Q: What is the target?

A: ZapA, a cell division protein from Bacteroidota, possibly just one domain of it. The binder is a nanobody.

Q: Here is the target: MPEVSLKITIAGRTYPITVQTNERETVLQAASVLSEEIIRFEKEYDVRDKQDLLAMAALKIATLLVELKDKHNNTEPTLFNQLEDLHHLINRELPI

And the starting nanobody: EVQLVESGGGLVQAGGSLRLSCVASGISLSTNLIAWYRQPPGNERDWVATILAGLTYYADSVKGRFTVSRDNAKNTLYLQMNSLEPEDTATYYCWDENYEIWGQGTLVTVSS

Backbone model:
């Protein structure tokens, strides 16, 4: 897979990263989401310390991620088990 | 269901003190960013104070007079308001940044 170099800016600092070409849009969107939260917290809550801003944004995003993983795990194992049951049924009904 | 319910508002004389409470249900407040806002009569809602874990931030107009704190065992956020002035008269709201929800508000009136 071809690679591309990007420059992303978070909390006023620019980071060079290398990603696969098909990852470019996802990484840019993720950087934008994070930067928007940091800017909002800085303006809304008069937070001036960049480490505090990063911690605030990271904790909010990580909390949402944990909540999504809890829902995903509860749903995904059920769907996976159903697919595995169907897979086993099909294999038993088809002679080799 | 996620809810925030403010209480503790009332009438108080200038120079007095009042403690507001914000009780959360359906969520834990321990890791969420929670803020107090106030809406003076006829005006827009203004930010007052914010807490995230142990980090606290205050608007300049209340710094040194107001203190925000959290009781995780009661899932409750407090706003201790000291040295109240007539300009502090407002409906006070709590806001959960993570869930983007408001409480119903509690009215504080400071008489001269």
């Amino acid at each position: 897979m071809p690679e591309v170099s990007l420059k992303i800016t978070i909390a006023g600092r620019t980071y060079p990263i290398t990603v696969q070409t098909n990852e470019r849009e996802t990484v840019l969107q993720a950087a934008s989401v994070l930067s928007e939260e940091i800017i909002r917290f800085e303006k809304e809550y008069d937070v001036r310390d960049k480490q505090d801003l990063l911690a605030m944004a990271a904790l909010k995003i990580a909390t949402l991620l944990v909540e999504l993983k809890d829902k995903h795990n509860n749903t995904e194992p059920t769907l996976f088990n159903q697919l595995e049951d169907l897979h086993h049924l099909i294999n038993r009904e088809l002679p080799i | 269901e996620v809810q925030l319910v403010e209480s503790g508002g009332g009438l108080v004389q200038a120079g007095g003190s009042l403690r507001l409470s914000c009780v959360a249900s359906g969520i834990s407040l321990s890791t969420n960013l929670i803020a107090w806002y106030r809406q003076p009569p006829g005006n827009e809602r203004d930010w007052v104070a914010t807490i995230l874990a142990g980090l606290t931030y205050y608007a300049d107009s209340v710094k040194g007079r107001f203190t925000v704190s959290r009781d995780n065992a009661k899932n409750t956020l407090y706003l201790q308001m000291n040295s109240l002035e007539p300009e502090d008269t407002a409906t006070y709201y709590c806001w959960d940044e993570n869930y983007e929800i408001w409480g119903q508000g509690t009215l504080v009136t400071v008489s001269s």

Where do they meet?

A: On a mostly helical site, where target F41, Y45, V47, M56 and L59 offer nonpolar surface among charged residues such as R40, E44, D52, K60 and E67. Numbering is sequential along each chain, not by an antibody scheme. Structures and outcomes are computed, not measured: each effect comes from comparing how predicted interfaces score.

Q: Taking that nanobody as the baseline, what do L33S, L55Y and N98D do?

A: The mutant scores below it and has no reliable pose. Binder L33, in CDR1, rests against target F41, Y45 and M56, which serine may cover poorly. Binder L55 in CDR2 and N98 in CDR3 only graze the target, but any of the edits could be responsible.

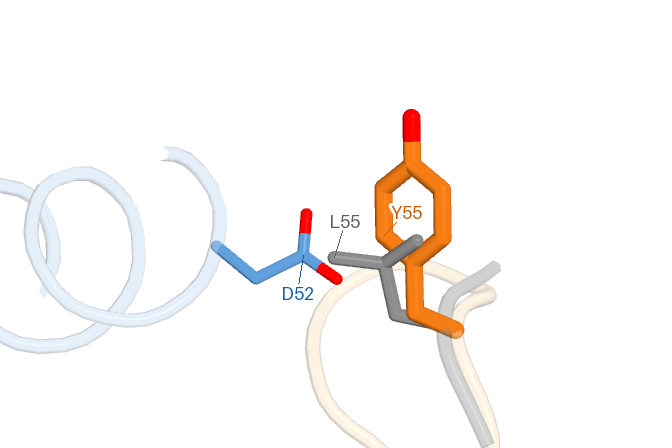
L55Y near target D52, overlaid on the baseline pose, with the old side chain gray, the new orange and the target's residues blue. In every panel, a dashed line is a polar contact in that particular model; the description keeps to bonds found in a majority of the models.

Q: What about L33W, A35S and Y57W?

A: The set is predicted to be damaging, leaving the placement uncertain. Tryptophan may crowd position 33, and serine adds polarity where CDR1's A35 meets target Y45. In CDR2, Y57 touches target V47 and hydrogen-bonds to target D52, and tryptophan lacks its hydroxyl.

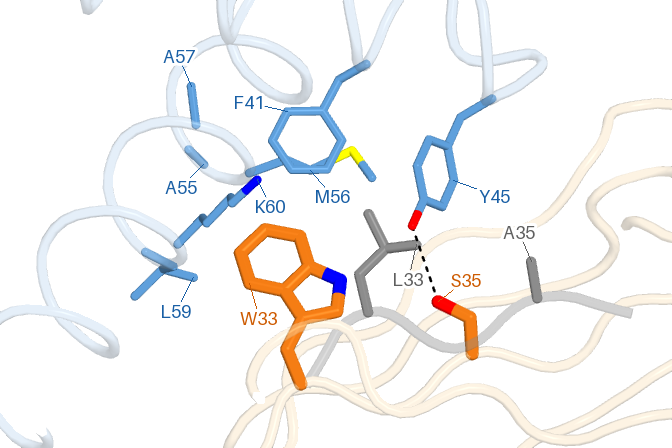
L33W and A35S with target F41, Y45, M56 and L59.

Q: And L52P, Y57I and Y99R?

A: This mutant also scores below the baseline, without a dependable pose. Binder L52 lies against target M56 and L59, and proline could distort its loop, CDR2. Isoleucine cannot hydrogen-bond to target D52. Arginine might suit target E67, the hydrogen-bond partner of CDR3's Y99, but its own effect is hidden.

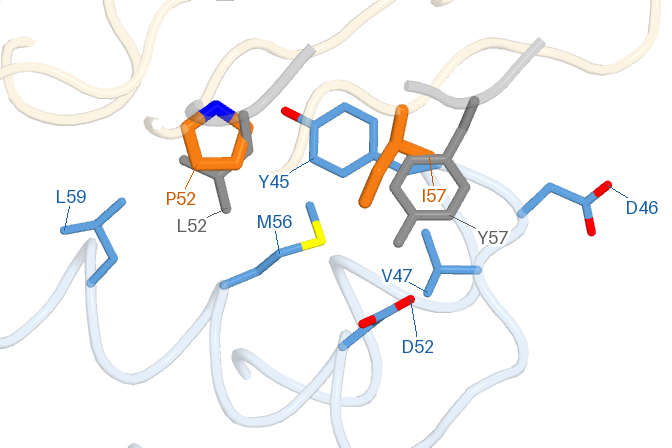
Y57I and L52P with target V47, D52, M56 and L59.

Q: How do A35G, L52M and Y99L fare?

A: Together they are predicted to be tolerated, and the baseline stays. Binder G35 leaves target Y45, M52 keeps target M56 but loses L59, and L99 touches target E67 without a hydrogen bond. Binder W47 shifts from target D46 to E44, while binder N98 and E100 gain target T63 and K60 respectively, perhaps offsetting the losses.

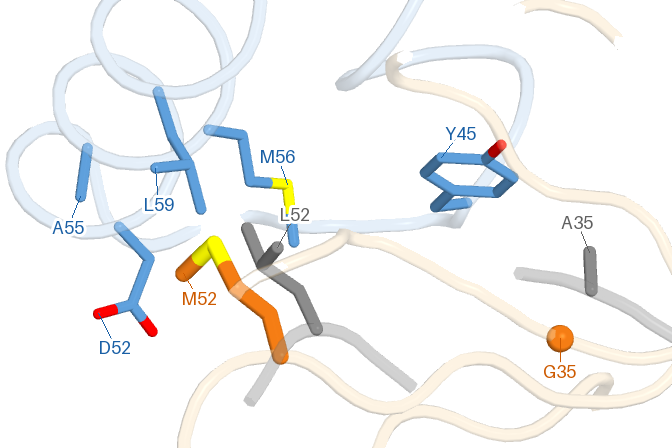
L52M and A35G with target Y45, M56 and L59.

Q: What does L55S do alone?

A: It scores below the baseline, with no settled pose. The leucine only brushes target D52, so contacts don't explain this.

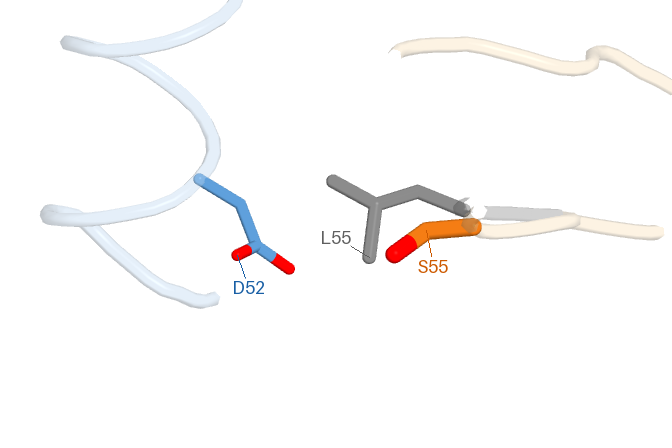
L55S near target D52, overlaid on the baseline pose.

Q: And T31F, in CDR1?

A: It scores level with the baseline and is not kept. Both side chains merely skim target L59 and T63, so the ring finds nothing more to hold.

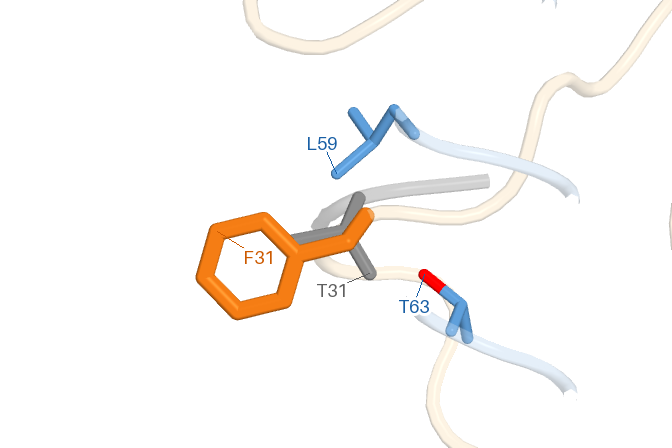
T31F with target L59 and T63.

Q: What about E97D, in CDR3?

A: It is predicted to be advantageous and becomes the baseline. Aspartate keeps glutamate's salt bridges to target R40 and K60 and its hydrogen bond to target Y45, still near the like-charged target E37. It now nestles against Y45 instead of F41 and K60, and adds a backbone hydrogen bond with K60. The shorter acid probably seats CDR3 more snugly, although binder L33 loses target M56.

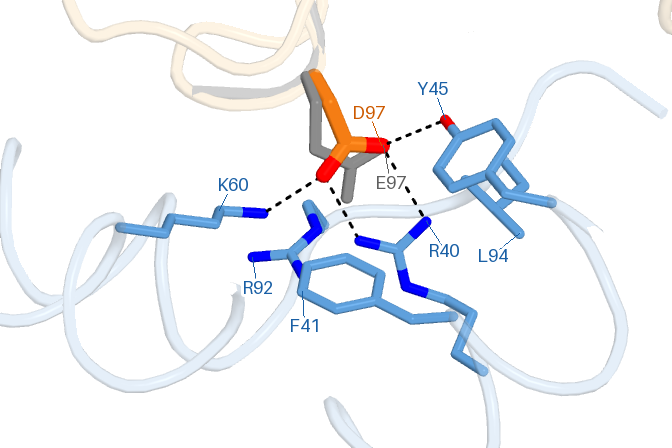
E97D with target R40, F41, Y45 and K60, the old binder overlaid on the new pose.

Q: Does L29I matter?

A: The mutant scores about even with the baseline, which stands. Neither residue at this CDR1 position makes lasting contact with the target.

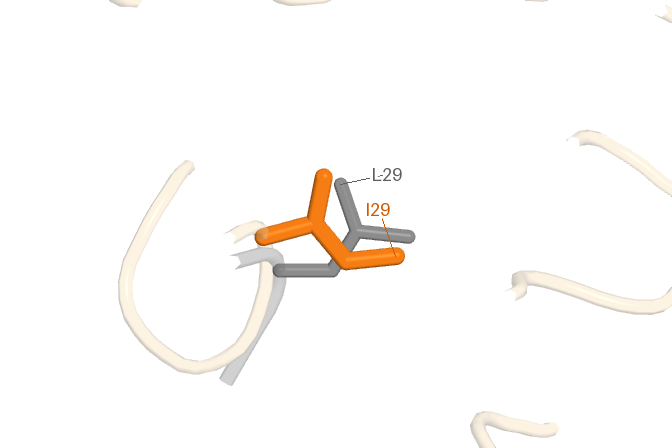
L29I, with no target residue near enough to draw.

Q: How about T31S, L33Q and Y57L?

A: They score far below the baseline, and no convincing pose emerges. Position 31 is peripheral, so the likelier causes are a polar amide against target F41 and Y45, or removing the hydroxyl that bonds to target D52.

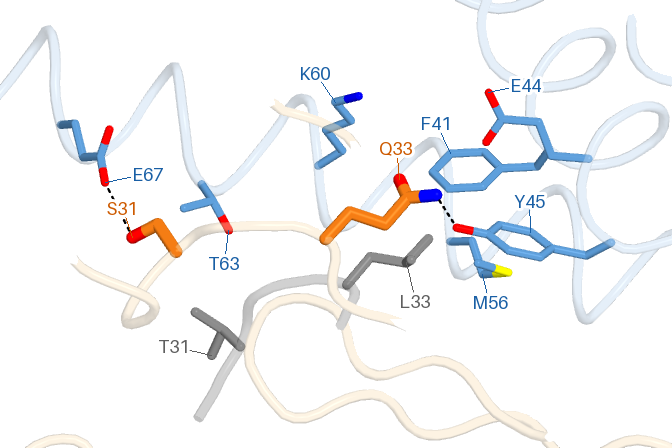
L33Q and T31S with target F41, Y45, M56 and T63.

Q: And E100D, in CDR3?

A: This edit is predicted to be damaging, with the pose left unresolved. The glutamate only glances off target E93 and the charge is unchanged, so the contacts offer no explanation.

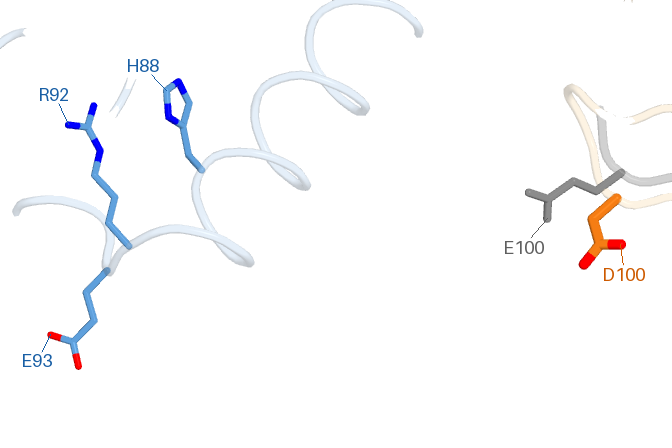
E100D with target H88, R92 and E93.

Q: What comes of A35I, D97S and Y99T?

A: The mutant scores far below the baseline and cannot be placed reliably. Serine removes the charge that pairs with target R40 and K60. Isoleucine may crowd target Y45, and threonine may fall short of target L64 and E67, which Y99 reaches. Their shares cannot be separated.

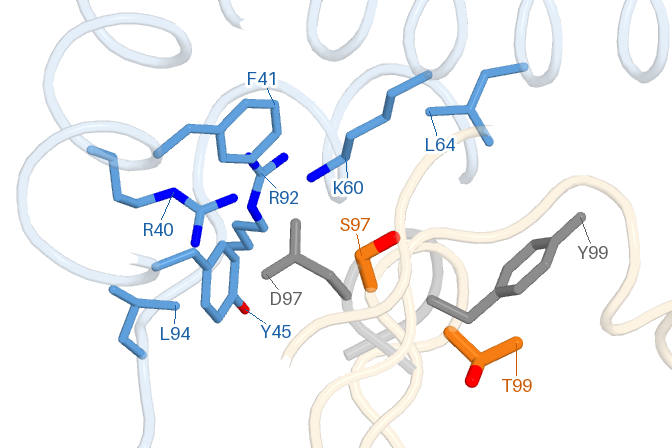
D97S and Y99T with target R40, Y45, K60 and L64, overlaid on the baseline pose.

Q: And Y57W, N98D and Y99I?

A: They are predicted to be severely damaging, with no trustworthy pose. The tyrosine hydroxyls that bond to target D52 and E67 both go, and a charge appears at binder 98, which now leans on target K60.

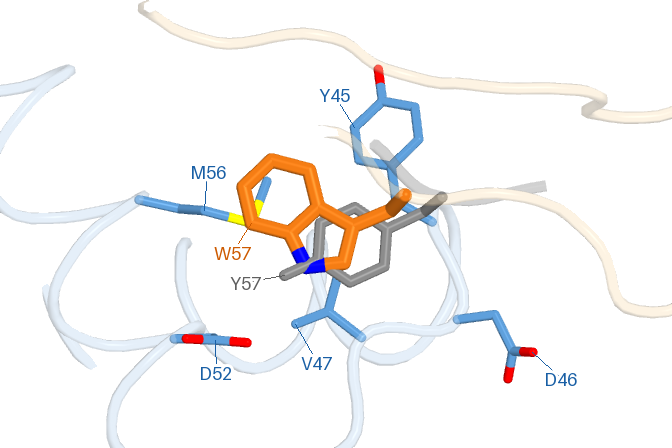
Y57W with target V47, D52 and M56.

Q: What does N98D do by itself?

A: It scores far below the baseline, again without a clear pose, so it could account for much of the previous loss. An acid beside target K60 looks attractive, but binder D97 already pairs with that lysine, and adjacent acids may repel each other.

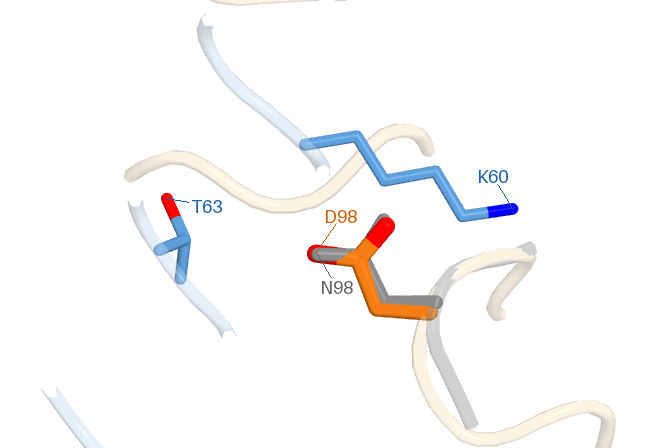
N98D with target K60 and T63, overlaid on the baseline pose.

Q: What about T50I, in CDR2?

A: The edit is predicted to be very damaging, and the docking becomes uncertain. Threonine sits against target Y45, where there may be no room for isoleucine, or its hydroxyl may be needed.

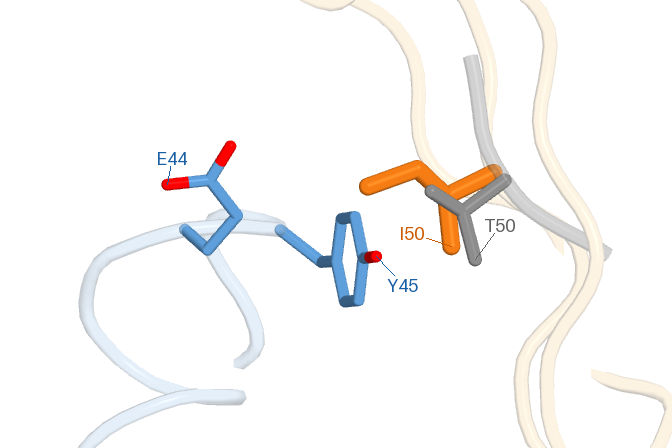
T50I with target E44 and Y45, overlaid on the baseline pose.

Q: And L52W?

A: It scores above the baseline and is carried forward. Leucine touches target M56 and L59, whereas tryptophan covers A55 and M56. The broad ring probably buries more of this nonpolar patch, outweighing the loss of binder Y57's hydrogen bond to target D52.

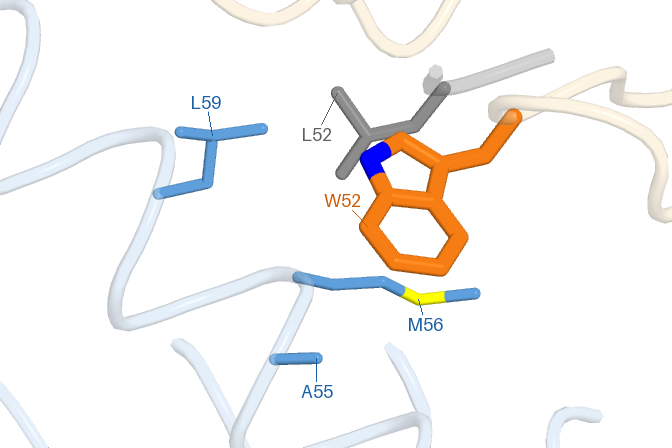
L52W with target A55, M56 and L59.

Q: What happens with D97F?

A: The mutant scores far below the baseline and lacks a credible pose. Phenylalanine can form neither the salt bridges to target R40 and K60 nor the hydrogen bond to target Y45, and its bulk may not fit.

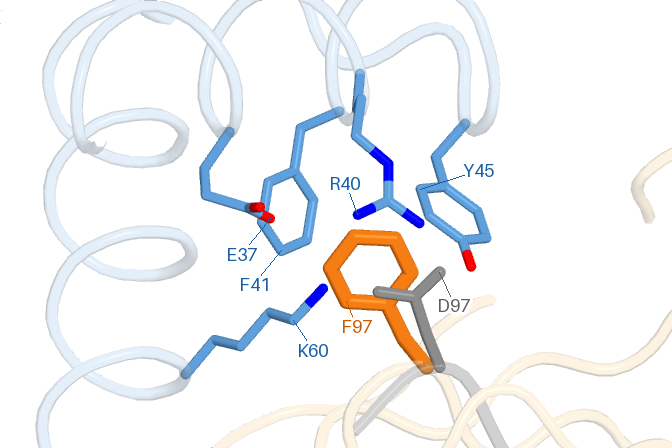
D97F with target R40, F41, Y45 and K60.

Q: How does Y57K fare?

A: It is predicted to be damaging. Lysine keeps target V47 and hydrogen-bonds to the backbone of target D46, but gives up target M56. Binder Y37 and W52 gain contact with target E44 and L59 respectively, and binder D60 no longer sits near the like-charged target D46. These gains apparently cannot replace the aromatic ring.

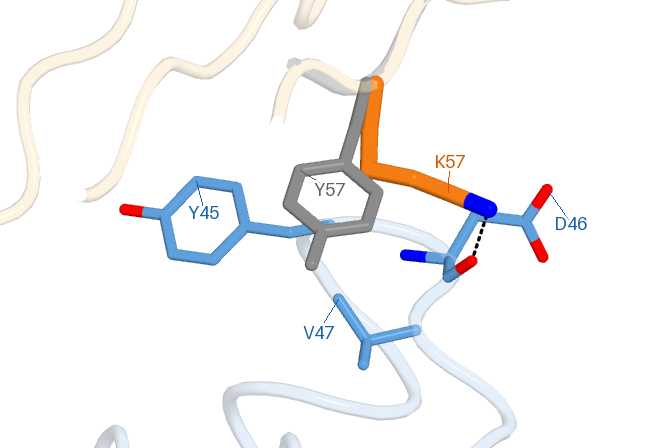
Y57K with target Y45, D46 and V47, the old binder overlaid on the new pose.

Q: And L33V, L55G and Y99K?

A: The trio scores above the baseline and replaces it. Binder V33 keeps target F41 and Y45 and regains M56. Binder K99 turns a hydrogen bond with target E67 into a salt bridge, while G55 drops a faint contact with target D52. Binder W52 also reaches target L59, and Y57 bonds to target D52 again. Better fit and charge pairing are plausible reasons, but no edit can be credited alone.

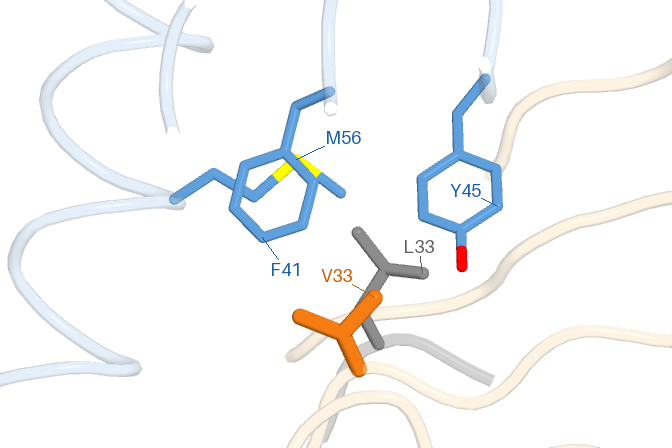
L33V with target F41, Y45 and M56.

Q: What about A35P?

A: It scores far below the baseline. Proline touches target Y45 just as alanine does, so contacts don't explain the drop. It may disturb the nanobody's strand by removing a backbone hydrogen-bond donor.

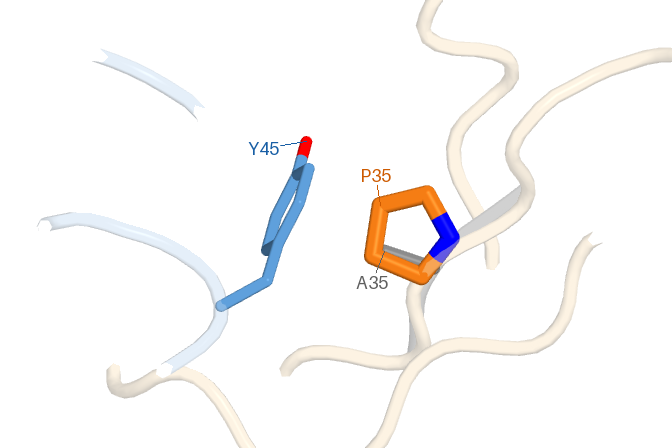
A35P with target Y45.

Q: Which design is best overall?

A: The one carrying L33V, L52W, L55G, E97D and Y99K. It scores far above the start, and its predicted interface is moderately confident.

Its sequence is: EVQLVESGGGLVQAGGSLRLSCVASGISLSTNVIAWYRQPPGNERDWVATIWAGGTYYADSVKGRFTVSRDNAKNTLYLQMNSLEPEDTATYYCWDDNKEIWGQGTLVTVSS

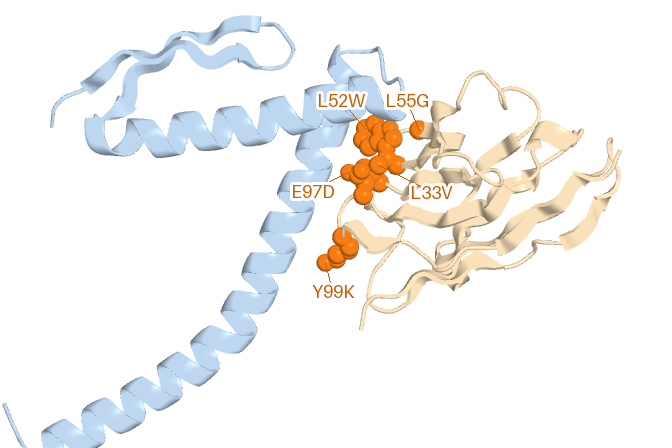
The final complex, with the target pale blue, the binder pale orange and side chains that differ from the start as orange spheres.

Q: What does this target want from a binder?

A: The predictions favor close packing around target Y45, using a compact hydrophobic residue at binder 33, alanine at 35 and threonine at 50. Framework W47 joins them, and framework Y37 hydrogen-bonds to target E44. They favor tryptophan at binder 52 over target A55, M56 and L59, and tyrosine at binder 57 against target V47, M56 and D52.

In CDR3 they favor a short acid at 97 for target R40, K60 and Y45, with neutral asparagine at 98. Lysine at binder 99 pairs with target E67, though it is supported only alongside valine at 33 and glycine at 55.

They argue against proline at binder 35, isoleucine at 50, lysine at 57, phenylalanine at 97 and aspartate at 98. Even lightly touching positions need care, since L55S and E100D are both predicted to be damaging.